# DUF4258 domain-containing protein: worked problems on a nanobody interface

The target is a DUF4258 domain-containing protein from Candidatus Bathyarchaeota archaeon.

Target sequence: MIKYSIHARDKLKLLSEFSIDESIVEKSLIEPNEVYYDSLLSSPIAVKKLNEDAGVIIAFVKEDKDIKVLTIYYTTKLNKVVDAKIRSGRWIKVG

Starting nanobody, the first incumbent: QVQLQESGGGLVQAGGSLRLSCAASGTTSSILAMGWYRQAPGKERELVAGILSAGNTYYADSVKSRFTISRDNAKNTVYLQMNSLKPEDTAVYYCAAKSLGRGWTVYWGQGTQVTVSS

Co-folded model of the target and the binder:
Amino acid sequence: MIKYSIHARDKLKLLSEFSIDESIVEKSLIEPNEVYYDSLLSSPIAVKKLNEDAGVIIAFVKEDKDIKVLTIYYTTKLNKVVDAKIRSGRWIKVG
Amino acid sequence: QVQLQESGGGLVQAGGSLRLSCAASGTTSSILAMGWYRQAPGKERELVAGILSAGNTYYADSVKSRFTISRDNAKNTVYLQMNSLKPEDTAVYYCAAKSLGRGWTVYWGQGTQVTVSS
Repeated sequence: MIKYSIHARDKLKLLSEFSIDESIVEKSLIEPNEVYYDSLLSSPIAVKKLNEDAGVIIAFVKEDKDIKVLTIYYTTKLNKVVDAKIRSGRWIKVG
Repeated sequence: QVQLQESGGGLVQAGGSLRLSCAASGTTSSILAMGWYRQAPGKERELVAGILSAGNTYYADSVKSRFTISRDNAKNTVYLQMNSLKPEDTAVYYCAAKSLGRGWTVYWGQGTQVTVSS
């Protein structure tokens, strides 16, 4: 079962205007473009490119067979956001 | 580490069916997703179907409604039921397991040939 935190559910409601829904989250977890660890949250981060400039960033944890989505972030400046997280040392690339 | 063993490929006439199996062994608790890729001669390897540890699935448009991916959690085995097969489905099919442990690692099976004759 994929579970969404209250925060992630609120994010999905707001992001539905941009056609970001549960199916995109599911595909992003099956085939992310990149995976990082967030050293502050101690959680994996899946990054999925939607086009040249835009993408989805998903913080999640695996709980046995279940997956809990902690938050979802959409940006049209994906490379800039990811680069900033790497430069700050917060994200460590793990794939 | 994760080892993958595929089975179930072969020769079949168009319109027929095949069922591929992929058994995972080793440190399987870290597997986040498993799936099937295929590669026809002269083409790039493409994702055909995937399944999350949570049970959610994905299908490529070219196989939607004809192929079904499923998982037996007790056996750590993923199946691909391929119905209404077409000559264009001819390819080597590879099982993949995507593991999230200390890092992100993709493990591949050896591949199994599927040949669909007209």

Every structure and binding verdict here is computed by structure prediction; none is a laboratory measurement.

## A54G

**Problem.** If A54G went into the binder's CDR2, would the complex with the target be predicted more or less stable?

**Solution.** Much less stable, by prediction, so the incumbent stays. In the incumbent, A54 shares backbone hydrogen bonds with the target's M1 and K65, and its small side chain rests against M1, I2 and I67. With G54 the model cannot place this part of the interface reliably, so no new contacts can be read. A likely reason is that glycine has no side chain to offer those target residues and leaves the loop more flexible.

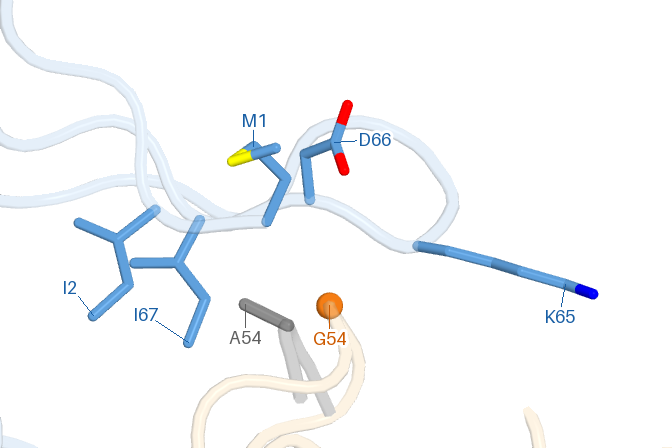
Close-up of A54G, with the old side chain in gray, the new one in orange and the target's residues, including M1, I2, K65 and I67, in blue. Throughout, dashed lines are the polar contacts of just the one model drawn; a bond that most other predictions lack is treated as absent in the text.

## W104Y

**Problem.** Explain whether the W104Y variant, changed in CDR3, is predicted to gain or lose affinity for the target compared with the incumbent.

**Solution.** It is predicted to gain affinity, and W104Y becomes part of the new incumbent. W104 lies against the target's P32, V35, V94 and G95 and shares a backbone hydrogen bond with V94. Y104 does all of this too. The only listed change is elsewhere: the binder's L32 no longer touches the target's K62. The contacts therefore do not explain the gain; perhaps a smaller, more polar aromatic ring simply suits this site better.

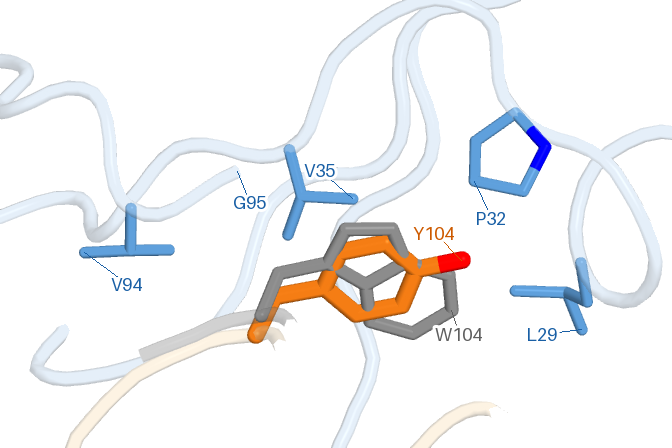
Close-up of W104Y, with the target's P32, V35, V94 and G95.

## M34V

**Problem.** Does M34V, a mutation in CDR1, make the predicted binder–target association less stable?

**Solution.** No, the association is predicted to become more stable, and M34V is carried forward. Neither M34 nor V34 has a steady contact with the target, so any benefit must be indirect. Two neighbors do gain contacts: the binder's A33 now meets the target's I30, and its L52 now reaches E26. One inference is that the differently shaped hydrophobic side chain at 34 slightly resettles the loops around it.

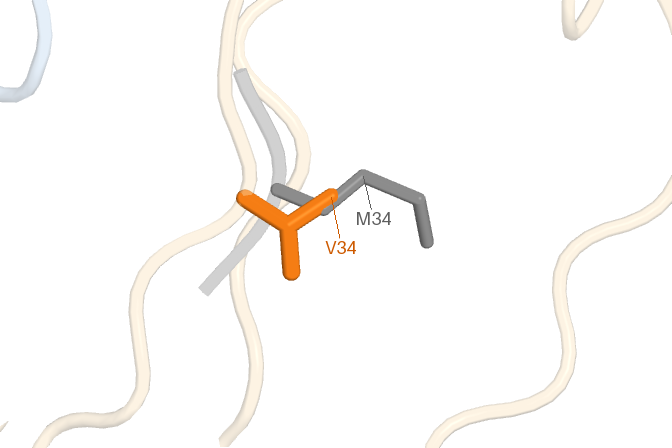
Close-up of M34V, where no target residue is close enough to be drawn.

## A54G, on the new incumbent

**Problem.** Does A54G impair the predicted binding of this binder, now that it carries Y104 and V34?

**Solution.** Yes, binding is predicted to be badly impaired, and the incumbent stays. This time the pose is readable. G54 keeps the backbone hydrogen bonds with the target's M1 and K65, but the side-chain contacts with M1, I2 and I67 are gone. Next door, the binder's S53 also stops touching K65. The backbone bonds alone seem not to be enough; the alanine's one small nonpolar group appears to matter.

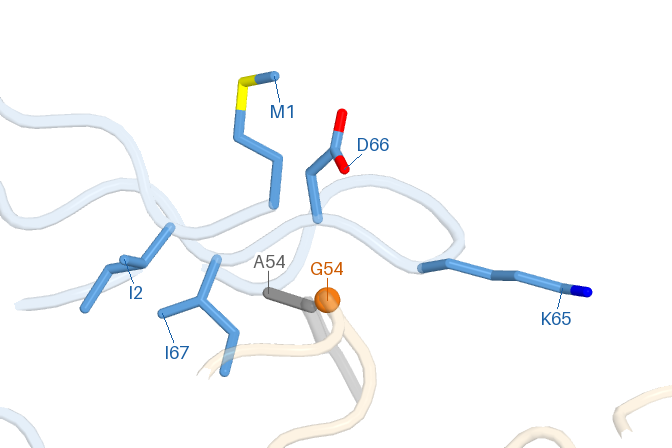
Close-up of A54G on the newer background, with the target's M1, I2, K65, D66 and I67.

## Y104S

**Problem.** If Y104S went into CDR3, would the complex with the target be predicted more or less stable?

**Solution.** Far less stable, by prediction, and the incumbent keeps Y104. The tyrosine covers the target's P32, V35, V94 and G95. S104 holds on to the backbone hydrogen bond with V94 but touches only V94. Two contacts elsewhere also go: the binder's A33 with I30, and its L52 with E26. Serine is probably too small to cover this largely nonpolar patch, which both aromatic residues tried here do cover.

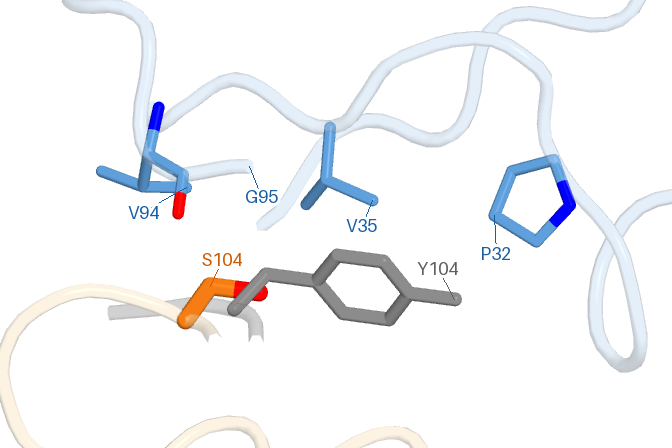
Close-up of Y104S, with the target's P32, V35, V94 and G95.

## N56Y

**Problem.** Explain whether the N56Y variant, changed in CDR2, is predicted to gain or lose affinity compared with the incumbent.

**Solution.** It is predicted to lose a great deal of affinity, so N56 stays. N56 touches the target's I2 and E26 and hydrogen-bonds to E26. The model finds no trustworthy placement for Y56, so its contacts cannot be compared. Tyrosine is much larger than asparagine, and a plausible reading is that the site has little room for it.

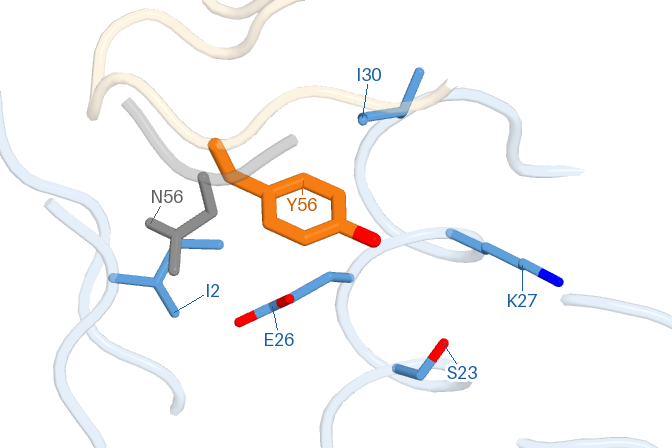
Close-up of N56Y, with the target's I2, S23, E26, K27 and I30.

## L52M

**Problem.** Does L52M, in CDR2, make the predicted binder–target association less stable?

**Solution.** Yes, much less stable by prediction, and L52 remains in the incumbent. L52 sits among the target's I2, E26, L29, I30 and I67. M52 still reaches I2, L29 and I30 but lets go of E26 and I67, while the binder's L32 picks up K62. Both side chains are nonpolar, so greasiness alone seems insufficient; leucine's branched shape may fill the space better than methionine's longer, more flexible chain.

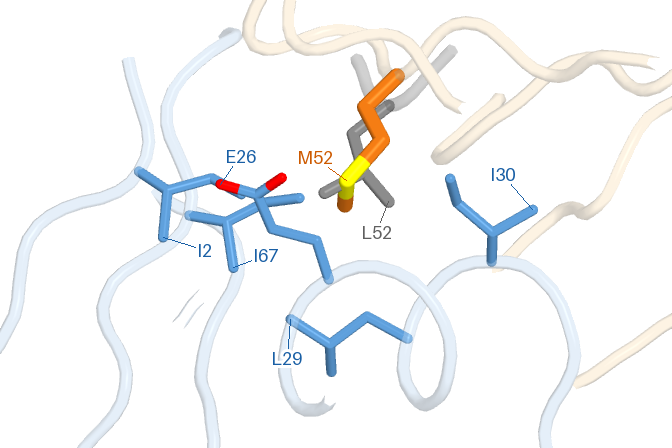
Close-up of L52M, with the target's I2, E26, L29, I30 and I67.

## N56H

**Problem.** Does N56H impair the predicted binding of this binder to the target?

**Solution.** Yes, binding is predicted to be severely impaired, and the incumbent is unchanged. H56 still touches the target's I2 and E26 and even adds M1, yet the hydrogen bond that N56 makes to E26 disappears. More contact does not compensate here. The lost polar link is the likeliest culprit, though histidine's greater bulk could contribute.

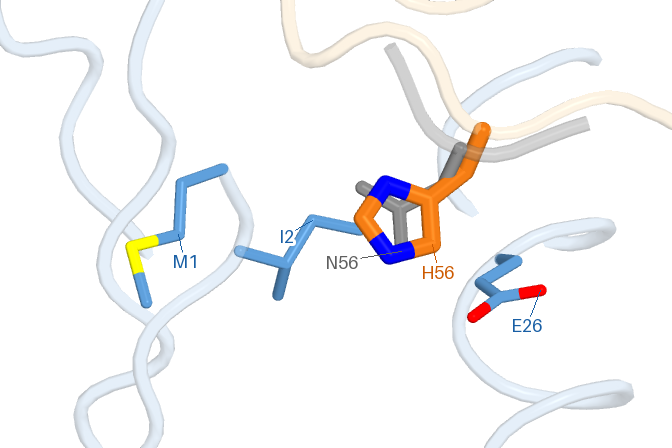
Close-up of N56H, with the target's M1, I2 and E26.

## Y58D

**Problem.** If Y58D went into CDR2, would the complex with the target be predicted more or less stable?

**Solution.** About equally stable, by prediction, so the incumbent keeps Y58. The tyrosine rests against the target's K27. D58 also touches K27 and forms a salt bridge with it, as opposite charges allow. Meanwhile the binder's A33 loses its contact with I30. The new charge pairing may roughly offset what is given up with the aromatic ring.

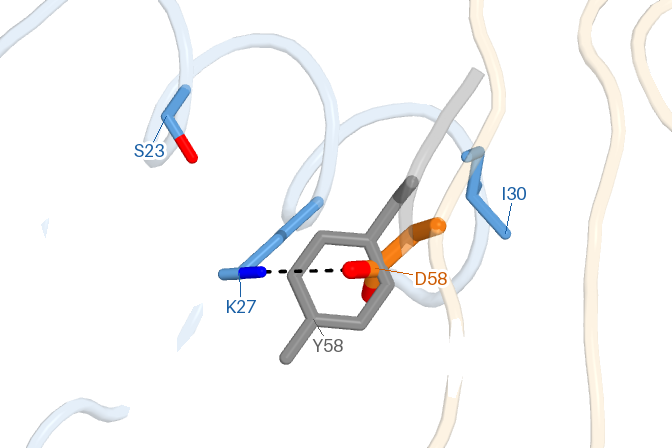
Close-up of Y58D, with the target's S23, K27 and I30.

## N56S

**Problem.** Explain whether the N56S variant is predicted to gain or lose affinity for the target compared with the incumbent.

**Solution.** Neither; affinity is predicted to be conserved, and N56 stays in the incumbent. S56 gives up the contact with the target's I2 but still touches E26 and hydrogen-bonds to it. Serine is small and polar like asparagine, and keeping the link to E26 may be what spares this variant the losses predicted for tyrosine and histidine.

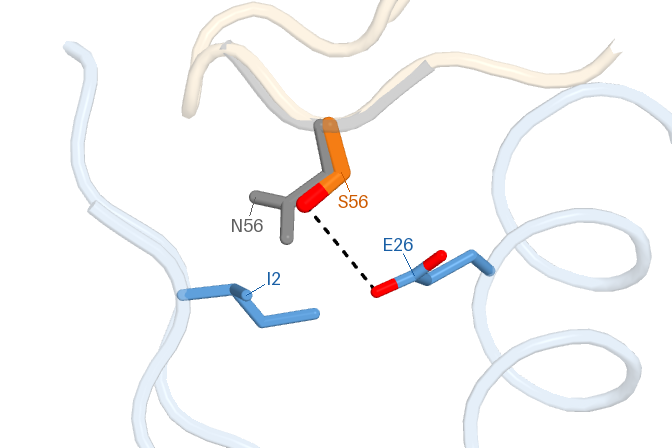
Close-up of N56S, with the target's I2 and E26.

## S53G

**Problem.** Does S53G, in CDR2, make the predicted binder–target association less stable?

**Solution.** Yes, far less stable by prediction, and the incumbent holds. The side chain of S53 hydrogen-bonds to the backbone of the target's K65 and lies against that residue. G53 has no side chain to do either and keeps only a marginal touch. The neighboring A54 also loses I67, while the binder's L32 gains K62. Losing the serine's polar group is the probable main cost.

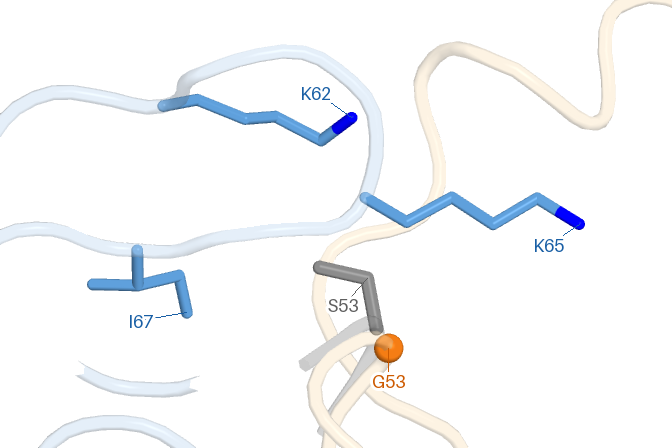
Close-up of S53G, with the target's K62, K65 and I67.

## Y58W

**Problem.** Does Y58W impair the predicted binding of this binder to the target?

**Solution.** No, it is predicted to improve binding, and W58 joins the incumbent. Like Y58, W58 rests against the target's K27. Elsewhere, the binder's L32 now touches K62 and its N56 now touches M1. Tryptophan's larger aromatic surface may cover the lysine better, with the two extra contacts helping.

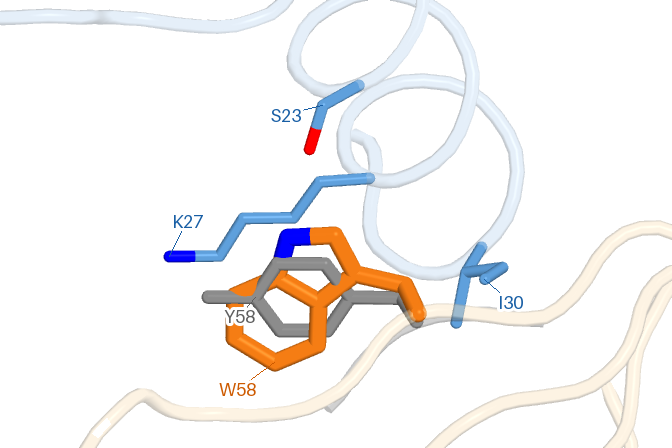
Close-up of Y58W, with the target's S23, K27 and I30.

## L52D

**Problem.** If L52D went into CDR2, would the complex with the target be predicted more or less stable?

**Solution.** Much less stable, by prediction, so L52 remains. The leucine lies among the target's I2, E26, L29, I30 and I67; with D52 the model offers no pose worth reading. The chemistry is unfavorable on its face: a negative charge would face mostly nonpolar residues and the like-charged E26.

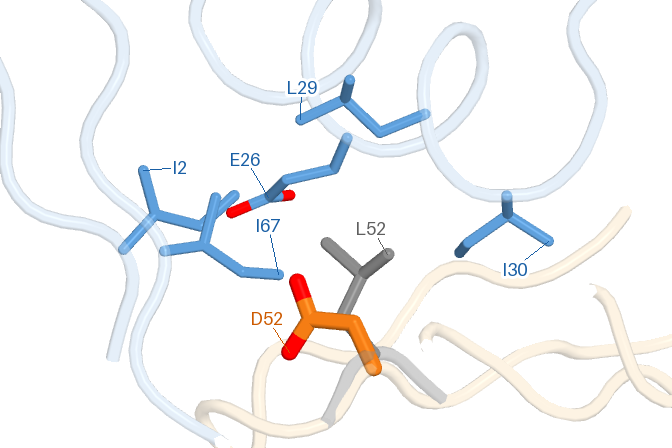
Close-up of L52D, the variant laid onto the earlier design's pose, with the target's I2, E26, L29, I30 and I67.

## S30N

**Problem.** Explain whether the S30N variant, changed in CDR1, is predicted to gain or lose affinity compared with the incumbent.

**Solution.** Neither; affinity is predicted to be conserved, and S30 stays. Both S30 and N30 make only glancing contact with the target's K62. Swapping one small polar residue for another at the edge of the interface plausibly changes little.

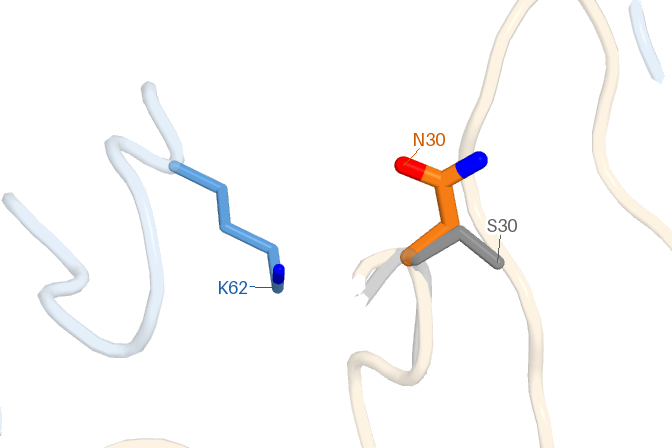
Close-up of S30N, with the target's K62.

## S29L

**Problem.** Does S29L, in CDR1, make the predicted binder–target association less stable?

**Solution.** Yes, much less stable by prediction, and the incumbent keeps S29. The backbone of S29 hydrogen-bonds to the target's K62, whereas L29 has no steady contact with the target. The binder's L32 also loses F60, K62 and I67. A larger, greasy side chain may disturb the loop, costing more than the one residue's own bond.

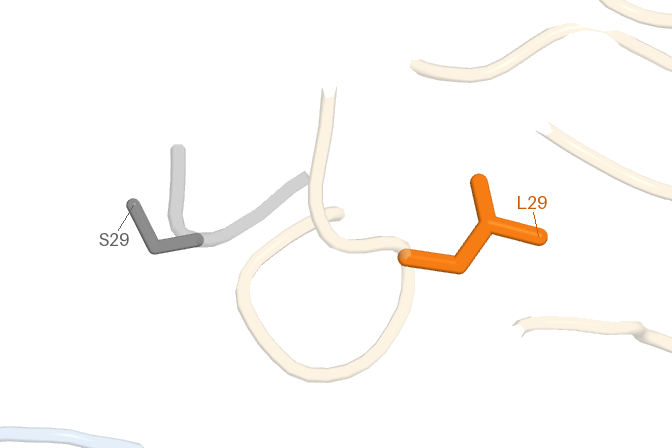
Close-up of S29L, the old binder laid onto the new pose, where no target residue is close enough to be drawn.

## N56M

**Problem.** Does N56M impair the predicted binding of this binder to the target?

**Solution.** Yes, binding is predicted to be strongly impaired, and N56 stays. In the present incumbent, N56 touches the target's M1, I2 and E26, and its side chain hydrogen-bonds to E26 and to the backbone of I2. M56 still touches I2 and E26 but makes neither bond, and the binder's L52 loses I2. Methionine is nonpolar and cannot replace asparagine's polar links.

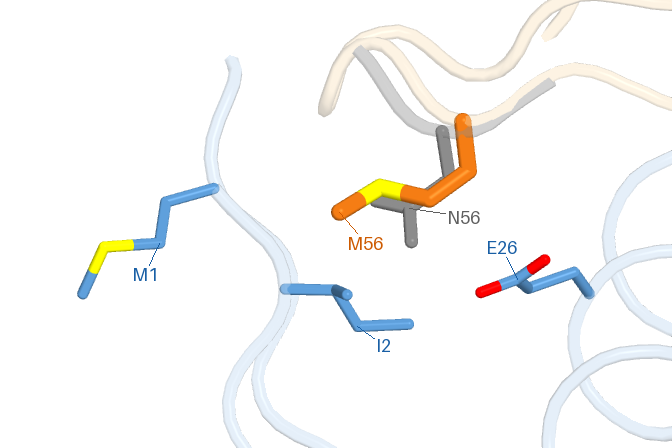
Close-up of N56M, with the target's M1, I2 and E26.

## L52F

**Problem.** If L52F went into CDR2, would the complex with the target be predicted more or less stable?

**Solution.** Far less stable, by prediction, so the incumbent stands. F52 touches the same five target residues as L52: I2, E26, L29, I30 and I67. There are even gains, with the backbone of the binder's I31 bonding to K62 and W58 bonding to S23. Against these, L32 loses K62, A33 loses I30, and S53 loses its hydrogen bond to the backbone of K65. The tally does not settle the matter, but a bulky ring may push neighboring residues out of place.

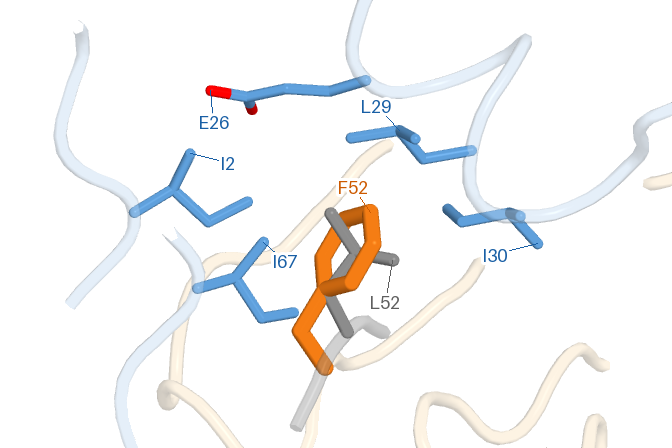
Close-up of L52F, with the target's I2, E26, L29, I30 and I67.

## The final design

The last incumbent is the overall best: the starting nanobody with W104Y, M34V and Y58W. It is predicted to bind far better than the start, with a confidently modelled interface.

Final sequence: QVQLQESGGGLVQAGGSLRLSCAASGTTSSILAVGWYRQAPGKERELVAGILSAGNTWYADSVKSRFTISRDNAKNTVYLQMNSLKPEDTAVYYCAAKSLGRGYTVYWGQGTQVTVSS

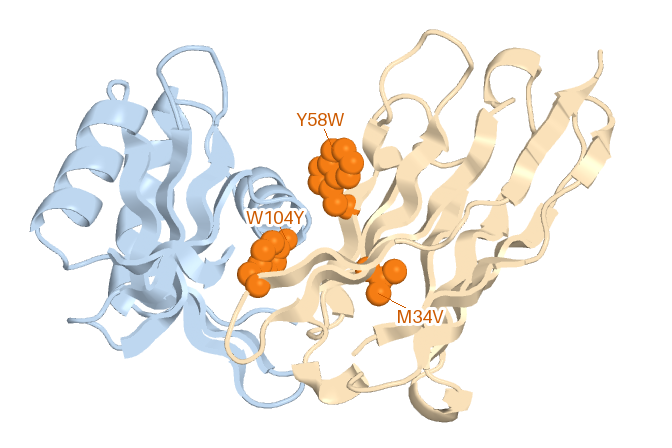
The whole final complex, with the target in pale blue, the binder in pale orange and the side chains that differ from the start as orange spheres.

## What this target wants from a binder

The predictions favor a CDR2 that fits closely. Position 52 wants leucine: methionine, phenylalanine and aspartate all fare far worse against the target's I2, E26, L29, I30 and I67, so neither nonpolar character nor contact count is enough. Position 54 wants alanine's small side chain; glycine fails on both backgrounds. Position 53 favors serine, which can bond to K65, over glycine.

Position 56 favors a small polar residue that bonds to E26. Asparagine and serine are predicted about equal, while tyrosine, histidine and methionine are best avoided. Position 58, facing K27, is more tolerant: tryptophan is favored, and tyrosine and aspartate are about level behind it.

In CDR3, position 104 wants an aromatic residue over P32, V35, V94 and G95, with tyrosine preferred to tryptophan and serine too small. In CDR1, leucine at 29 is to be avoided, position 30 accepts serine or asparagine, and valine at 34 helps without touching the target, for reasons that remain uncertain.

The binder's L32, K98 and L100 also contact the target in the final model, but no mutation tests them, so their importance stays open.